# A minibinder for a ClbS/DfsB four-helix bundle

The surface this binder covers is helical, mixing small alanines and larger nonpolar side chains with histidines and charged groups. It belongs to a ClbS/DfsB family four-helix bundle protein from a Chloroflexia bacterium.

Target sequence: MSDTPDQPRDKADLLARIDAAHAELDAAIIGIPADQLGSLRDAEGWSVADHLAHLTAWERSMLALFSGRPRHEGLGIDRETYEAGDINAINAAVRATSAGQSADAVIAAFERTHADLMARVTTMSDDDLRQPYAHFLPDEPGSGFGNDSGDPILWRLCGNTADHFAEHCADLLAMRPA

Starting binder, 76 residues: MRLSAYQKQELRASALFLRYYRRFRRLARRLREEGEEELARAAEERADAYMRLIIADFAGDWSLDEFLELLRRFRR

Folding the sequences together gives this model.
């Protein structure tokens, strides 16, 4: 495979991918009865609301990054859990933060957070988005890809938005009644 | 009039919600043309939810004068 066809080339390409992935995610939701958004569960025990709360937390982690704050603050989890680097433990801790919220509240929070992130990205230039992770969070220890690679933050942002929406959209489509 | 940084962010969010509102109105029309009445109704309800988000921002965070300025900006 070539070196870049799966990564956004610039801000305009990223925003187009995000918009398309968000549209598909929203369309998957309308196919699920409204009274089942908090109760219908996939094989891992996640409701639609759980999926959306998960997406919300990872978008908030990007908002934190763009504000120069640690990612764990955006996720709503403690630093030790985040820095241990076990993604399953991180996601379990994230899921716990939304426990007890109604599906309506979770959906509204997702849409509000998404709008906030898009508003923030709209104010950023292509040059801003080409900066590496360390430009935004120089003091956060590197782990996983992107922190010390020199890769543009644009790619990390795409991973936390368009690509992440697409992954969970597939989960939601599998939950819909046949 | 002059908008605060906070108000500019809300304006951008509302513009996104308006775009999503229009997206779902178009989807609903397409679904009806395809005979998918139940899904069309669900798409319309989704569009209405975006409109309610816009209205809630107005009711909670904007004076009438600020709302009228918002409308003038969208007309340009």
């Amino acid at each position: 495979m070539s070196d870049t066809p799966d990564q956004p080339r610039d801000k305009a390409d990223l925003l187009a991918r995000i918009d398309a992935a968000h549209a598909e995610l929203d369309a998957a939701i309308i196919g699920i009865p409204a009274d089942q958004l908090g109760s219908l569960r996939d094989a891992e025990g996640w409701s639609v609301a759980d999926h959306l709360a998960h997406l919300t937390a990872w978008e908030r982690s990007m908002l934190a990054l763009f504000s120069g704050r640690p990612r764990h603050e955006g996720l709503g989890i403690d630093r030790e859990t985040y820095e241990a680097g076990d993604i399953n433990a991180i996601n379990a801790a994230v899921r716990a933060t939304s426990a007890g919220q109604s599906a309506d509240a979770v959906i509204a929070a997702f849409e509000r957070t998404h709008a906030d992130l898009m508003a923030r990205v709209t104010t950023m230039s292509d040059d801003d988005l080409r900066q590496p992770y360390a430009h935004f969070l120089p003091d956060e220890p590197g782990s996983g890809f992107g922190n010390d690679s020199g890769d543009p933050i644009l790619w990390r942002l795409c991973g936390n938005t368009a690509d992440h929406f697409a992954e969970h959209c597939a989960d939601l489509l599998a939950m819909r009644p046949a | 009039m002059r908008l605060s940084a906070y108000q500019k962010q809300e304006l951008r969010a509302s513009a996104l919600f308006l775009r999503y509102y229009r997206r779902f109105r178009r989807l609903a029309r397409r679904l009806r043309e395809e005979g998918e009445e139940e899904l069309a109704r669900a798409a319309e309800e989704r569009a209405d939810a975006y409109m309610r988000l816009i209205i809630a921002d107005f009711a909670g965070d904007w004076s009438l004068d600020e709302f009228l300025e918002l409308l003038r900006r969208f007309r340009r």

All structures and binding effects here are computed, not measured. Every change is made to the binder, and the baseline is the best design so far, initially the starting sequence.

## Leu16Phe and Tyr20Asp

Q: What do Leu16Phe and Tyr20Asp do in the binder's first helix?

A: The mutant scores below the baseline. Neither has a reliable placement on the target, so contacts cannot say why.

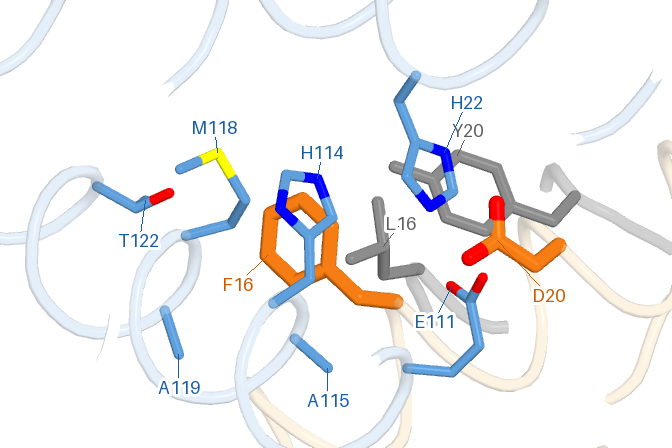
Leu16Phe and Tyr20Asp near target His22, His114 and Met118, with old side chains gray, new ones orange and target residues blue. Each close-up shows one of several predicted models, with close polar atoms joined by dashes; the description keeps to bonds found in a majority of the models.

## Phe17Gln

Q: How does Phe17Gln, nearby, fare?

A: Predicted binding is weaker. A polar amide replaces a nonpolar ring, but the docking remains uncertain.

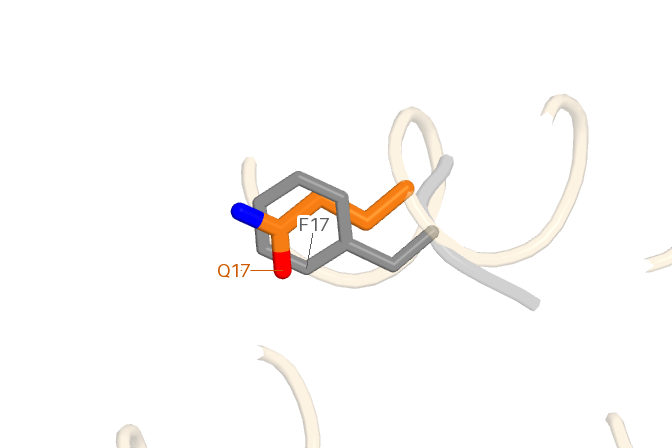
Phe17Gln, with the old binder overlaid on the new pose and no target residue near enough to draw.

## Phe17Tyr and Ala56Glu

Q: What about Phe17Tyr with second-helix Ala56Glu?

A: The pair scores below the baseline. It adds a hydroxyl and a negative charge without settling the binder's position.

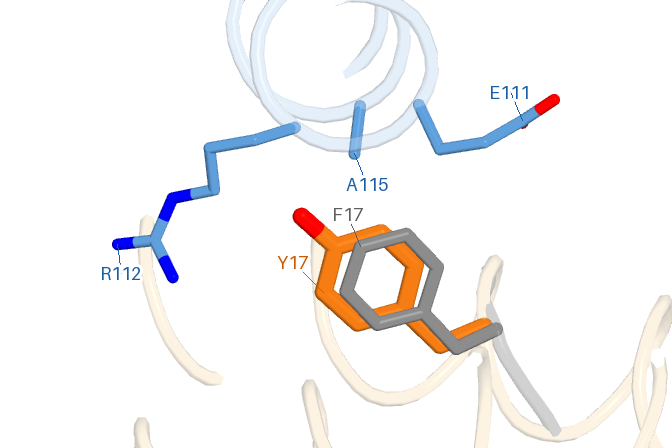
Phe17Tyr with target Glu111, Arg112 and Ala115.

## Tyr50Ala and Asp57Tyr

Q: Where do Tyr50Ala and Asp57Tyr lead?

A: This mutant is predicted to bind more weakly. The second helix trades one ring for another and loses an acid, again without interpretable contacts.

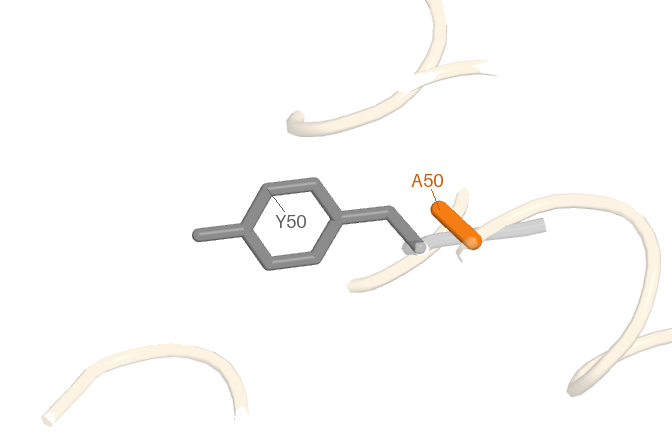
Tyr50Ala, with the old binder overlaid on the new pose and no target residue within drawing range.

## Arg19Lys and Ala56Glu

Q: What happens with Arg19Lys and Ala56Glu?

A: The mutant scores above the baseline and replaces it. A credible pose appears, with salt bridges from binder Lys19 to target Asp19 and from binder Glu56 to target Arg112. Complementary charges may orient both helices, though neither change is tested alone.

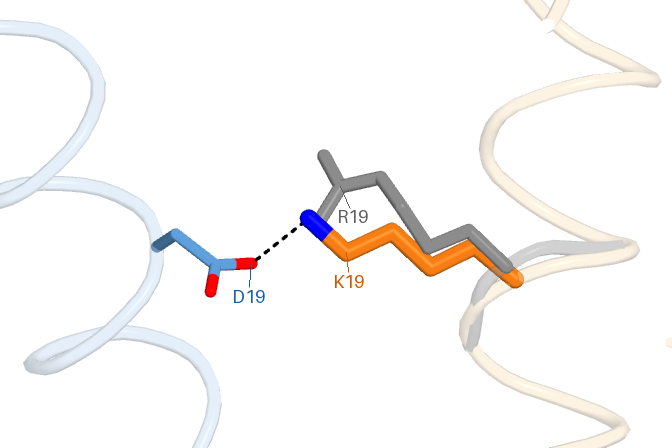
Arg19Lys with target Asp19.

## Arg12Tyr

Q: How does Arg12Tyr affect the first helix?

A: Predicted binding weakens. The arginine rests against target Ala119; tyrosine does too, and also reaches Thr122. The extra contact does not explain the decline.

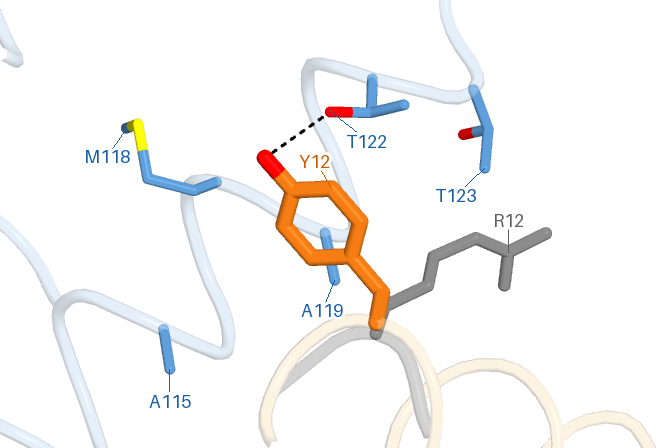
Arg12Tyr with target Ala119, Thr122 and Thr123.

## Tyr20Leu and Phe24Tyr

Q: What comes of Tyr20Leu and Phe24Tyr?

A: The mutant scores far below the baseline, and its placement becomes uncertain. Binder Tyr20 had pressed against target His22 and hydrogen-bonded to His114, a bond leucine's side chain cannot make. Binder Phe24 had covered target Asp26 and Ile30, where an added hydroxyl may fit poorly. Either change could be responsible.

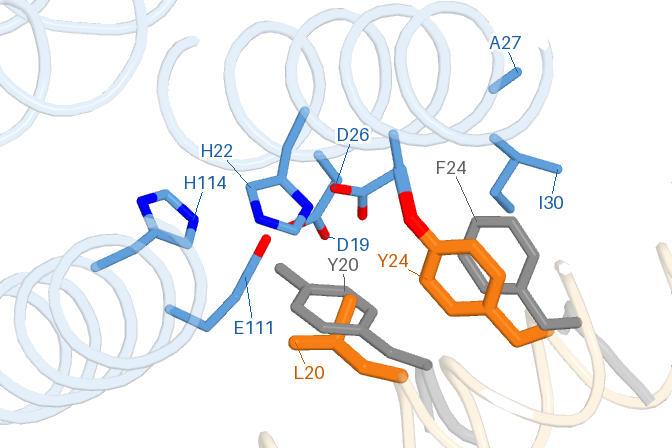
Tyr20Leu and Phe24Tyr with target His22, Asp26, Ile30 and His114.

## Arg12His

Q: What does Arg12His do?

A: It is predicted to bind more weakly. Like tyrosine, histidine touches target Ala119 and Thr122. Both rings lack arginine's flexibility and dependable positive charge, so one of those may matter.

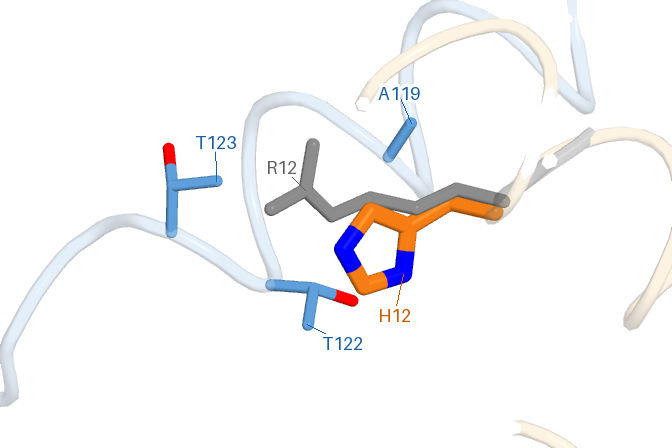
Arg12His with target Ala119, Thr122 and Thr123.

## Arg46Gly and Asp57Tyr

Q: And Arg46Gly with Asp57Tyr, in the second helix?

A: Predicted binding is much weaker, with no dependable pose. Binder Arg46 had formed salt bridges with target Asp26 and Glu111 while lying against Ile30, and binder Asp57 had paired with target Arg112. Both charges vanish, and glycine may also loosen the helix.

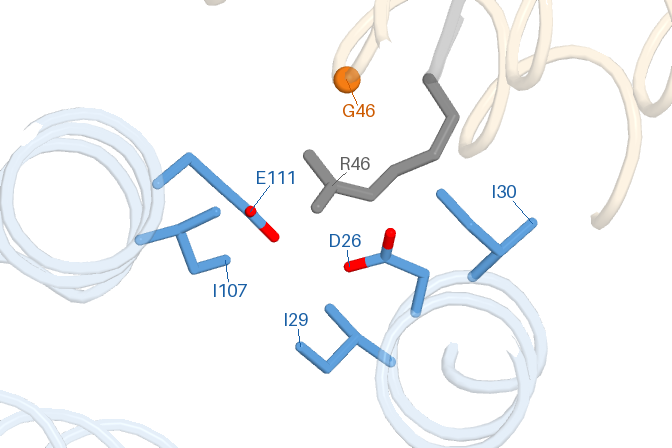
Arg46Gly with target Asp26, Ile30 and Glu111.

## Leu16Met and Ala42Tyr

Q: How do Leu16Met and Ala42Tyr turn out?

A: They score far below the baseline, leaving the docking unresolved. Binder Leu16 had nestled against target Ala115 and Met118, and binder Ala42 against target Ile30. Tyrosine may crowd a spot suited to a methyl group, but the more flexible methionine could also contribute.

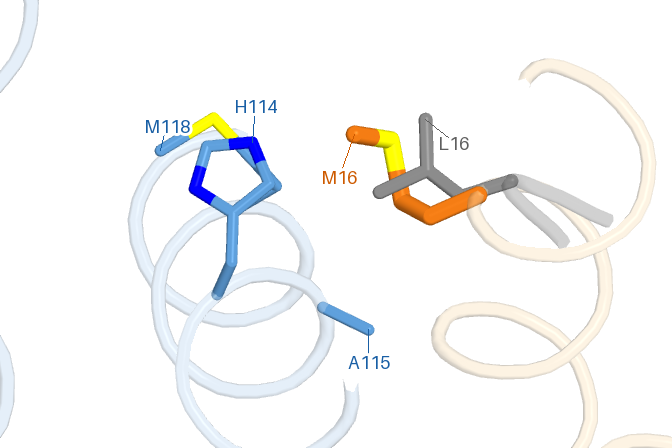
Leu16Met overlaid on the earlier design's pose, with target His114, Ala115 and Met118.

## Tyr20Asp and Asp57Glu

Q: What follows from Tyr20Asp and Asp57Glu?

A: The mutant is predicted to bind far more weakly, and no clear pose survives. Aspartate removes the ring that met target His22 and His114, putting negative charge near target acids. Glutamate keeps the charge that paired with target Arg112 but lengthens its reach. Losing tyrosine is the likelier cause, though unproven.

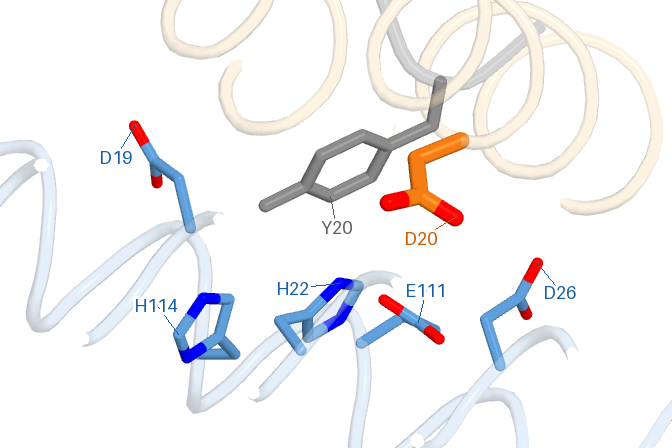
Tyr20Asp with target Asp19, His22, Asp26 and His114.

## Phe17Leu and Glu45Arg

Q: What is the effect of Phe17Leu with Glu45Arg?

A: Predicted binding tightens, making this the baseline. Phenylalanine touched target Glu111, Arg112 and Ala115; leucine keeps only Ala115. Binder position 45 merely grazes target Ala34 with either charge. Elsewhere, binder Gln9, Arg12 and Leu53 gain contacts with target Ala119, Thr123 and Ala108, respectively. The smaller leucine may let the helices settle, although the charge reversal could matter too.

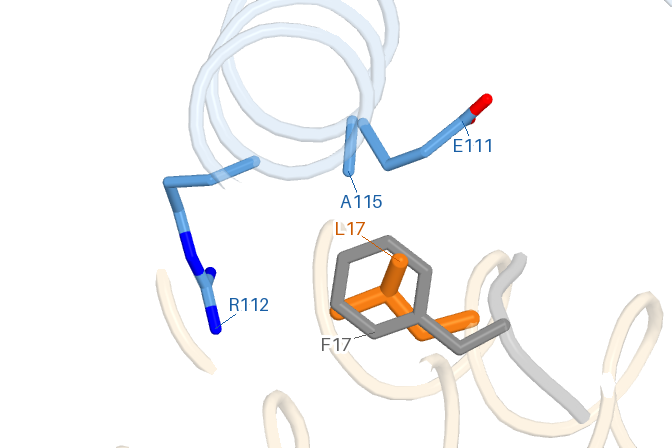
Phe17Leu with target Glu111, Arg112 and Ala115.

## Leu39Phe and Arg46Lys

Q: How do Leu39Phe and Arg46Lys compare?

A: The mutant scores below the baseline. Leucine only brushed target Ile30, and phenylalanine brushes Ile30 and Gly31. Lysine keeps the salt bridges to target Asp26 and Glu111 but loses arginine's packing against Ile30. Binder Ala42 also leaves target Ile30 and binder Leu53 leaves target Ala108, while binder Phe58 meets target Arg112. Poorer nonpolar packing may be the cost.

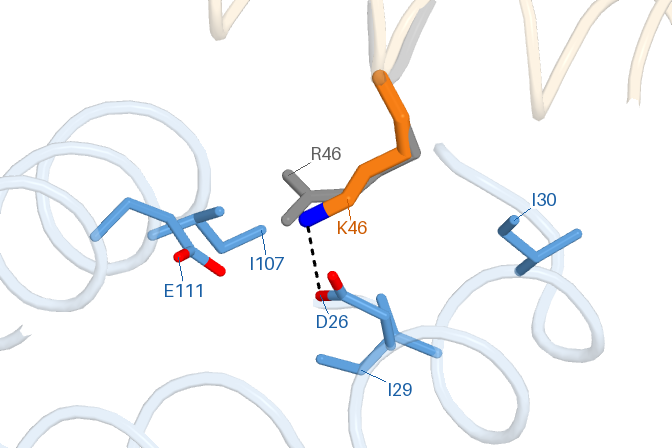
Arg46Lys with target Asp26, Ile30 and Glu111.

## Leu16Phe

Q: What does Leu16Phe do alone?

A: It is predicted to bind much more tightly and becomes the baseline. The ring keeps leucine's contacts with target Ala115 and Met118 and adds Ala119, plausibly because small alanines leave room for a broad nonpolar face. Binder Arg23 now hydrogen-bonds to target His22, lies against Ala23 and forms a salt bridge with Asp26, although binder Leu53 leaves target Ala108. Earlier, Tyr20Asp or the unsettled starting design may have masked this benefit.

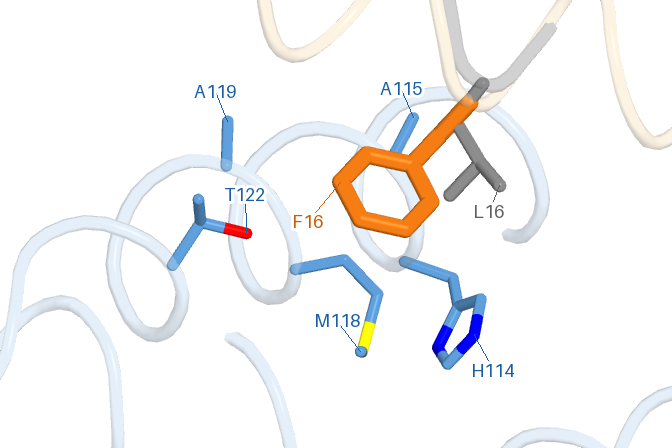
Leu16Phe with target Ala115, Met118 and Ala119.

## Phe16Tyr and Glu56Asp

Q: Where do Phe16Tyr and Glu56Asp leave things?

A: The mutant scores about level with the baseline, which stays. Tyrosine preserves the ring's packing and adds a hydrogen bond to target Thr122. Binder Glu56 by now only skims target Arg112, and the shorter aspartate makes no lasting contact. Both changes may be neutral, or they may cancel.

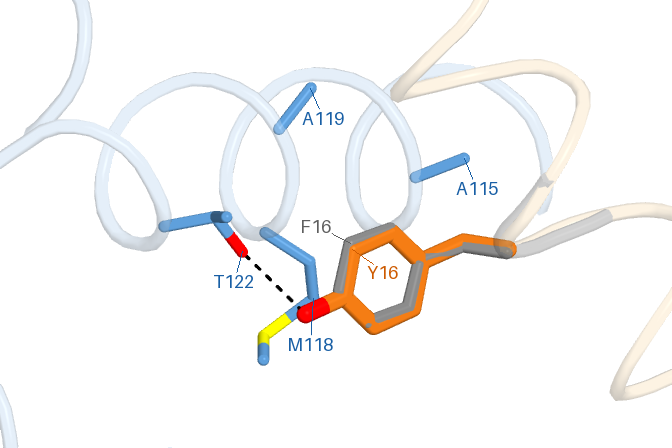
Phe16Tyr with target Ala115, Met118, Ala119 and Thr122.

## Leu17Met and Ala43His

Q: What results from Leu17Met and Ala43His?

A: Predicted binding is far weaker. Methionine touches target Ala115 as leucine did, and histidine presses on target Ile30, which alanine scarcely reached. However, binder Arg23 loses its hold on target His22, Ala23 and Asp26. Added bulk may shift the binder, though neither change can be singled out.

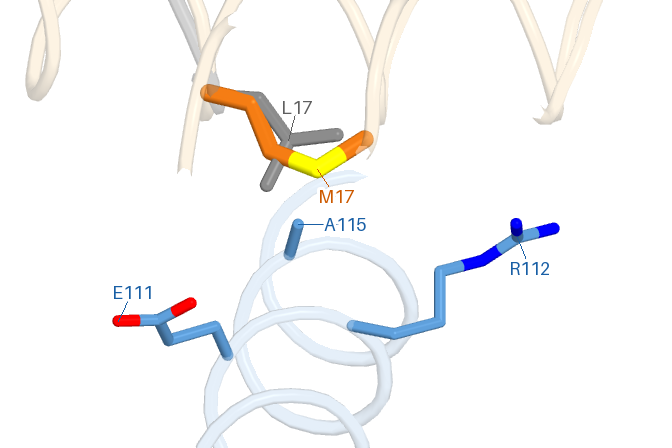
Leu17Met with target Glu111, Arg112 and Ala115.

## What this target wants from a binder

The best design carries Leu16Phe, Phe17Leu, Arg19Lys, Glu45Arg and Ala56Glu. It scores far above the start and has a confidently modelled interface.

Final binder: MRLSAYQKQELRASAFLLKYYRRFRRLARRLREEGEEELARAAERRADAYMRLIIEDFAGDWSLDEFLELLRRFRR

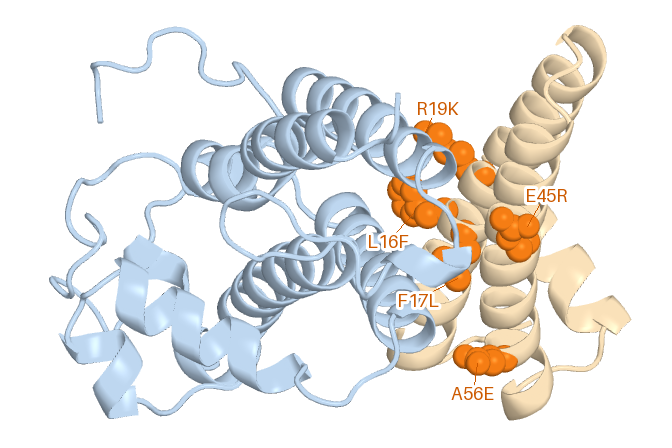
The final complex, with the target pale blue, the binder pale orange and side chains differing from the start as orange spheres.

The predictions favor an aromatic ring at binder position 16, over target Ala115, Met118 and Ala119; this is the clearest single gain. Beside it, binder Ala13 and Leu17 cover target Ala115, and a flexible Arg12 reaches target Ala119 and Thr123. Binder Tyr20 offers a ring and hydrogen bond to the target's histidines, while binder Phe24 and a small Ala42 meet target Ile30.

They also favor matched charges: binder Lys19 against target Asp19, binder Arg23 against target Asp19 and Asp26, binder Arg46 against target Glu111, and binder Asp57 against target Arg112. Binder Tyr50 adds a hydrogen bond to target Asp26.

The predictions argue against rings at binder position 12 and, on evidence from paired changes only, against replacing Tyr20 or Arg46, altering Asp57, or enlarging positions 42 and 43. An added contact does not by itself mean tighter predicted binding.